A nanobody against a Kiritimatiellaceae transcriptional repressor

This site poses a problem of mixed chemistry. On a mostly helical patch of a transcriptional repressor from a Kiritimatiellaceae bacterium, hydrophobic side chains lie among charged ones, and a binder must cover the former without stranding the latter. All structures and binding effects described here are computed, not measured.

Target sequence: MKKQRTTQQRKVIEEICFSSTCPLSIDDIESRGKEILATLNRVTVYRNLNRMVDAGELTRFSHPEKGTLYEQANRPHHHHFFCKTCEATFELPGCGLSLKKQTPAGFIVEGHEVFLNGVCAACAS

Starting nanobody: QVQLQESGGGLVQPGGSLRLSCAASGSSSRVGSMGWYRQPPGKQREWVATILSDGSPMYADSVKGRFAISRDNAKNTVYLQMNDLKPEDTAVYYCNALHNFRISWGQGTQVTVSS

Residues are numbered sequentially along each chain, not by an antibody scheme. Every substitution is in the binder, and each mutant is built on and compared with the baseline, the best design so far.

Q: What does H99R do in CDR3?

A: It is predicted to weaken binding. Neither histidine nor arginine holds a steady contact with the target, but binder Leu98 loses target Ser19 and binder Phe101 loses target Ser20. The effect may therefore be indirect, through the shape of the loop.

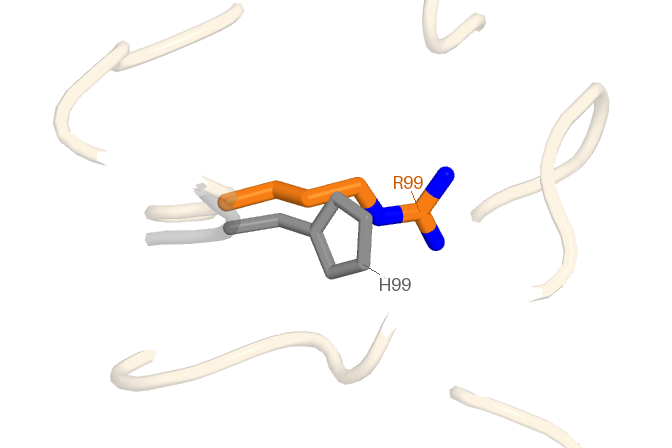
H99R, with no target residue near enough to draw; close-ups show the old side chain in gray, the new in orange and target residues in blue. These views use one predicted model apiece and draw its polar contacts as dashes; a bond that most other predictions lack is treated as absent in the text.

Q: How does F101L, also in CDR3, fare?

A: This mutant underperforms in silico. Phenylalanine lies against target Ile16, Ser20, Leu24, Asp28 and Arg32. Leucine keeps Ser20, Leu24 and a main-chain hydrogen bond to Arg32, but seems too small to span the patch. Binder Leu98 and Asn100 also lose their hold on target Ser19.

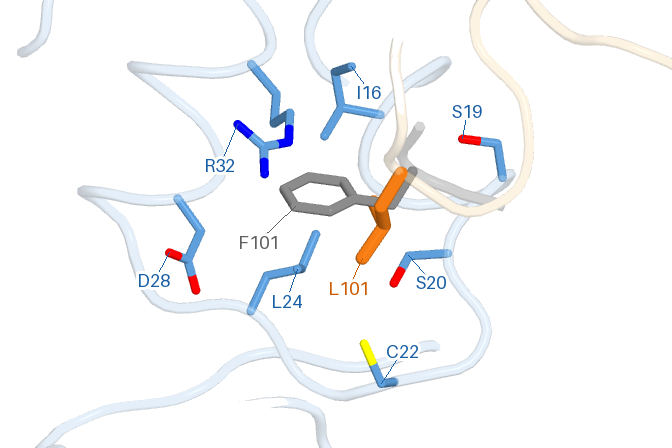
F101L beside target Ile16, Ser20, Leu24, Asp28 and Arg32.

Q: What follows from L52F in CDR2?

A: The substitution is predicted to be beneficial, and this mutant becomes the baseline. Both side chains touch target Lys11, Val12 and Glu15, so the ring may simply cover the valine and the charged residues' carbon stems more fully. Contacts shift elsewhere too, with binder Met58 reaching target Leu37.

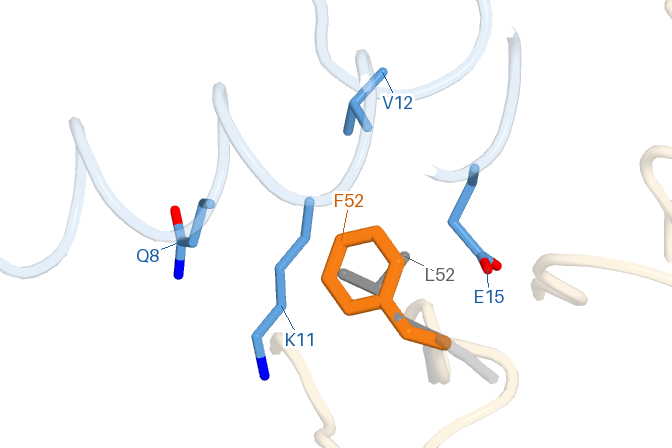
L52F with target Gln8, Lys11, Val12 and Glu15.

Q: What about S33V/S56D, in CDR1 and CDR2?

A: The pair outperforms in silico and is carried forward alongside Phe52. Val33 keeps the main-chain hydrogen bond to target Glu15 and adds nonpolar contact with Glu15 and Ile36. Asp56 turns serine's hydrogen bond to target Lys11 into a salt bridge. This mutant alone cannot say which matters more.

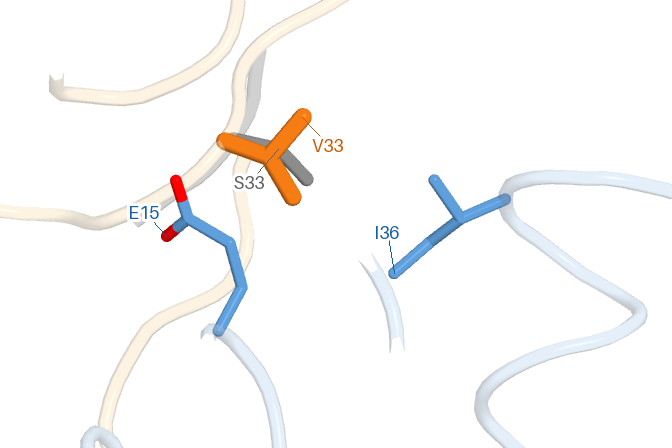
S33V near target Glu15 and Ile36.

Q: What is the effect of L98Y in CDR3?

A: It is predicted to be strongly deleterious. Leucine rests against target Glu15, Ile16 and Ser19. Tyrosine keeps Ile16 but otherwise meets Arg32 and Ile36, and binder Phe101 loses its main-chain hydrogen bond to target Ser19. The ring probably does not fit the space leucine occupies.

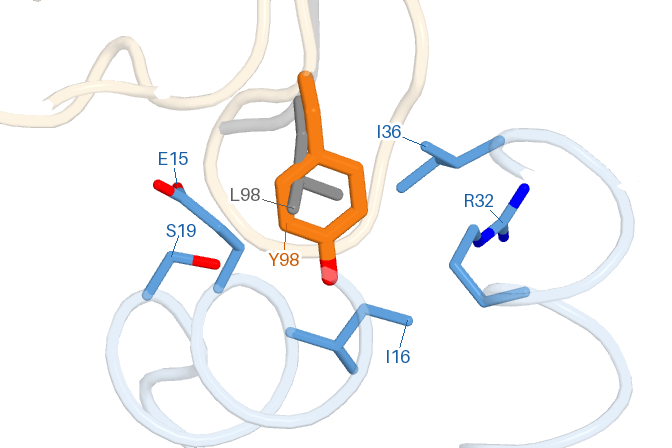
L98Y among target Glu15, Ile16, Ser19, Arg32 and Ile36.

Q: How does F52K/F101I compare?

A: It underperforms badly in silico. No reliable bound structure emerges, so the new contacts are unknown. Both interface rings are removed, and a positive charge could land near target Lys11, but neither substitution can be singled out.

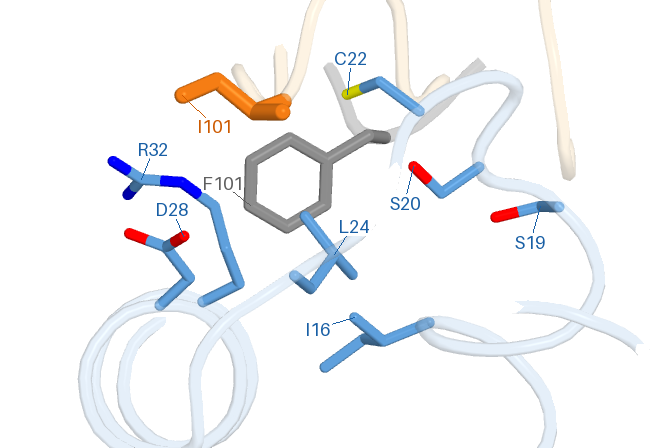
F101I with target Ile16, Leu24, Asp28 and Arg32.

Q: What happens with V33N in CDR1?

A: Binding is predicted to weaken sharply. Asparagine still touches target Ile36 and trades valine's nonpolar contact with Glu15 for an extra hydrogen bond. Binder framework residue Tyr37 loses its hydrogen bond to the backbone of target Glu35. A polar amide may cost more to bury here than its new bond repays.

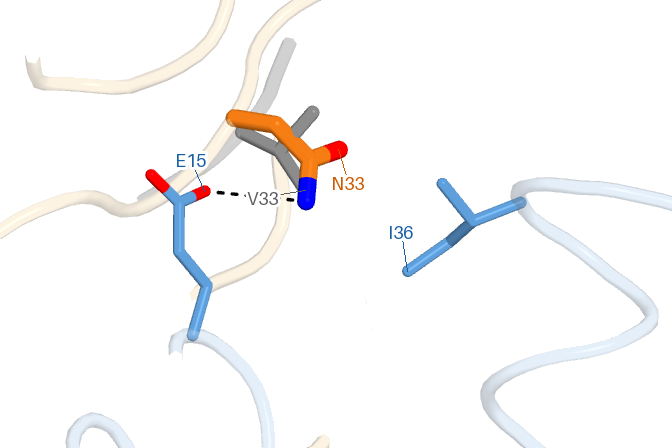
V33N next to target Glu15 and Ile36.

Q: How does F101Y fare?

A: It is predicted to be neutral, and the baseline keeps phenylalanine. Tyrosine preserves the contacts with target Ile16, Leu24, Asp28 and Arg32 and adds a hydrogen bond to the Asp28 backbone. The ring appears to do the work, while the hydroxyl's bond may only replace one made with water.

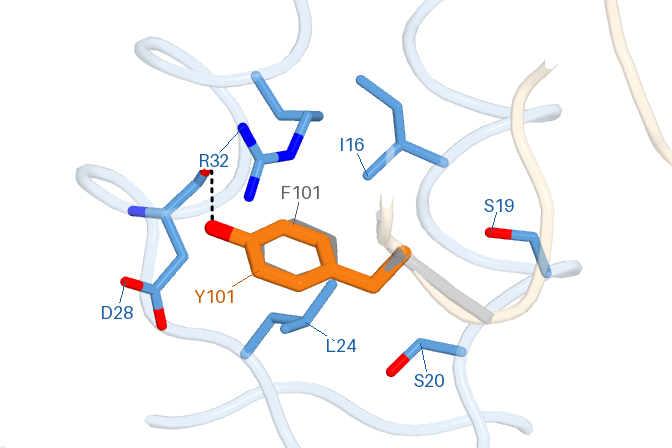
F101Y with target Ile16, Ser19, Leu24, Asp28 and Arg32.

Q: What comes of V33I/L98F?

A: The combination is predicted to be deleterious. Ile33 reaches target Val12 but loses the main-chain hydrogen bond to Glu15. Phe98, like tyrosine before it, exchanges target Glu15 and Ser19 for Arg32 and Ile36. Extra bulk at either position could be responsible.

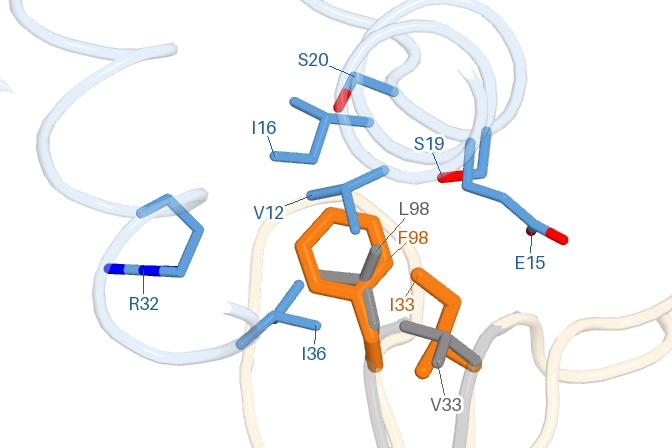
V33I/L98F among target Val12, Glu15, Ile16, Ser19, Arg32 and Ile36.

Q: What does D54E/L98I, in CDR2 and CDR3, do?

A: It underperforms by a wide margin in silico, and its placement on the target is too uncertain to read. In the baseline, Asp54 pairs with target Lys11 and Leu98 adjoins target Ile16. Both substitutions preserve chemical class, so altered length or branching may be at fault.

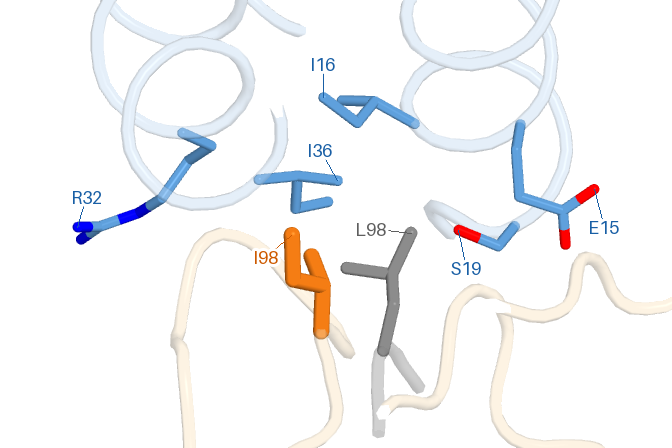
L98I near target Glu15, Ile16 and Ser19.

Q: And L98R/R102F, both in CDR3?

A: This pair is predicted to weaken binding greatly, with no trustworthy model of the complex. Binder Arg102 only grazes target Arg32 in the baseline, whereas Leu98 sits against target Ile16, where a charge could be costly. The two effects cannot be separated.

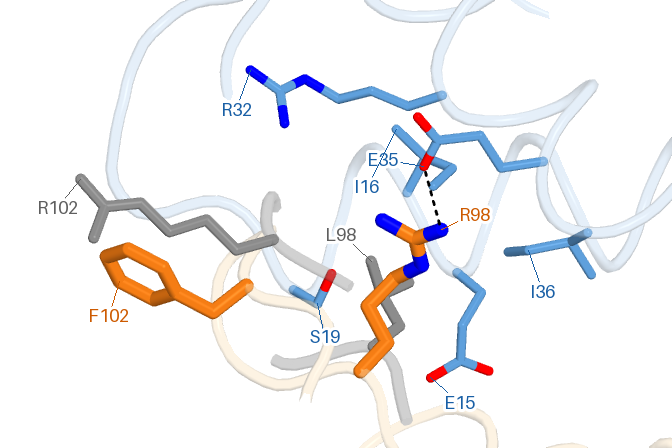
L98R/R102F with target Glu15, Ile16, Arg32, Glu35 and Ile36.

Q: What is the effect of D56S, which restores the starting residue?

A: The reversion is predicted to be neutral, so Asp56 stays. A hydrogen bond to target Lys11 serves about as well as the salt bridge, perhaps because binder Asp54 already pairs with that lysine. This points to Val33 as the main source of the S33V/S56D gain.

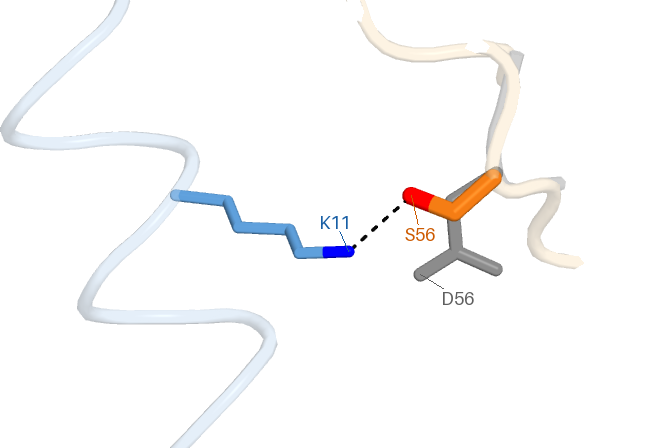
D56S beside target Lys11.

Q: How does F101L fare on the present baseline?

A: Here it is predicted to be strongly deleterious. Leucine retains target Leu24 and Arg32 but gives up Ile16, Asp28 and the main-chain hydrogen bond to Ser19. Losing Ile16 and Asp28 in both backgrounds supports the idea that this patch needs a broad ring.

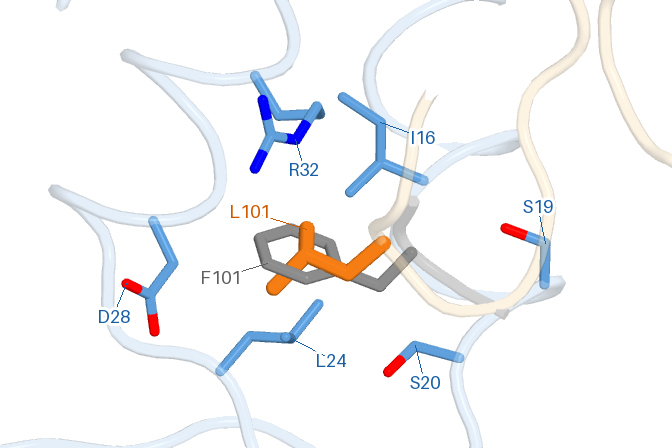
F101L with target Ile16, Ser19, Leu24, Asp28 and Arg32.

Q: What follows from F52Y/F101M?

A: The mutant underperforms severely in silico. Tyr52 touches the same target residues as phenylalanine, while Met101 keeps Leu24, Asp28 and Arg32 but loses Ile16 and the bond to Ser19. The resemblance to F101L casts suspicion on methionine, though the new hydroxyl at 52 may also contribute.

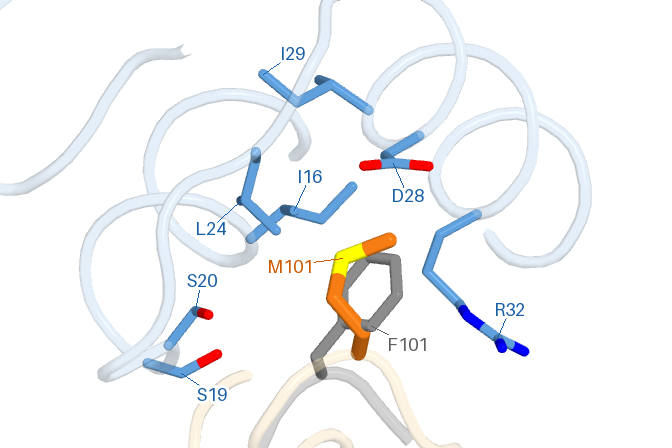
F101M among target Ile16, Ser19, Leu24, Asp28 and Arg32.

Q: What happens with D54Y?

A: It is predicted to weaken binding. The salt bridge to target Lys11 disappears, and tyrosine finds no lasting partner. Binder Leu98 and Phe101 also lose target Ser19. Unlike the charge at 56, this one seems to matter.

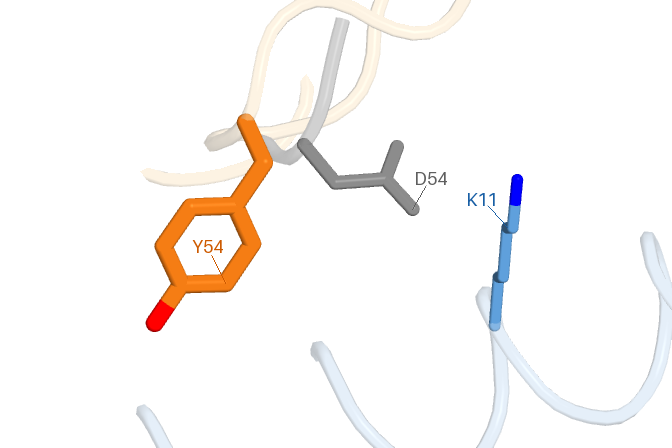
D54Y near target Lys11.

Q: How does N100Y in CDR3 compare?

A: Predicted binding is essentially unchanged, and Asn100 is retained. Asparagine bonds to target Ser19 backbone to backbone. Tyrosine only brushes that serine, but binder Phe101 takes over the backbone pairing, which may explain the tolerance.

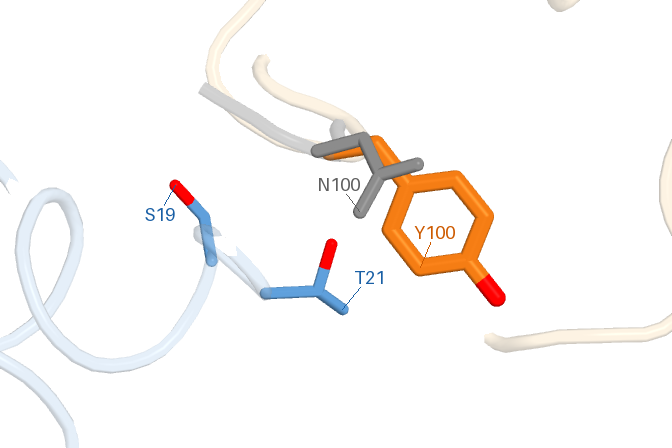
N100Y beside target Ser19 and Thr21.

The best design overall carries S33V/L52F/S56D. It far outperforms the starting nanobody in silico, and its interface is modelled with confidence.

Final sequence: QVQLQESGGGLVQPGGSLRLSCAASGSSSRVGVMGWYRQPPGKQREWVATIFSDGDPMYADSVKGRFAISRDNAKNTVYLQMNDLKPEDTAVYYCNALHNFRISWGQGTQVTVSS

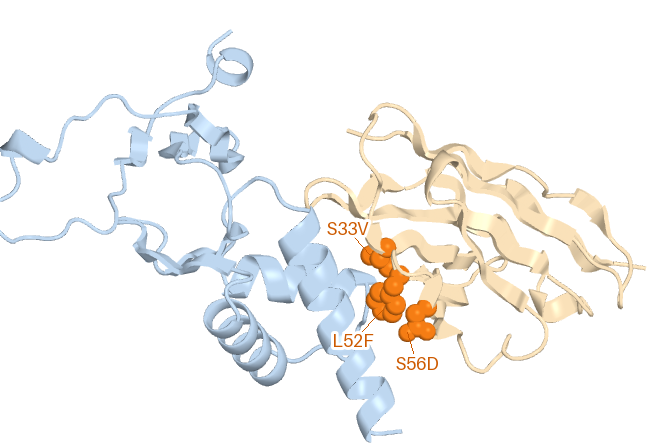
The final complex, with the target in pale blue, the binder in pale orange and side chains that differ from the start as orange spheres.

For this target, the predictions favor nonpolar side chains of the right shape at the main binder positions: phenylalanine at 52 against target Lys11, Val12 and Glu15; valine at 33 against Glu15 and Ile36; leucine at 98 against Glu15, Ile16 and Ser19; and phenylalanine or tyrosine at 101, spanning Ile16, Leu24, Asp28 and Arg32. They also favor aspartate at 54 to pair with target Lys11, while binder positions 56 and 100 accept the alternatives tried.

They argue against leucine at 101, tyrosine at 98 or 54, asparagine at 33 and arginine at 99, even though that last position makes no steady contact. An added hydrogen bond or salt bridge is no guarantee of stronger predicted binding here, and a close nonpolar fit appears to count for more.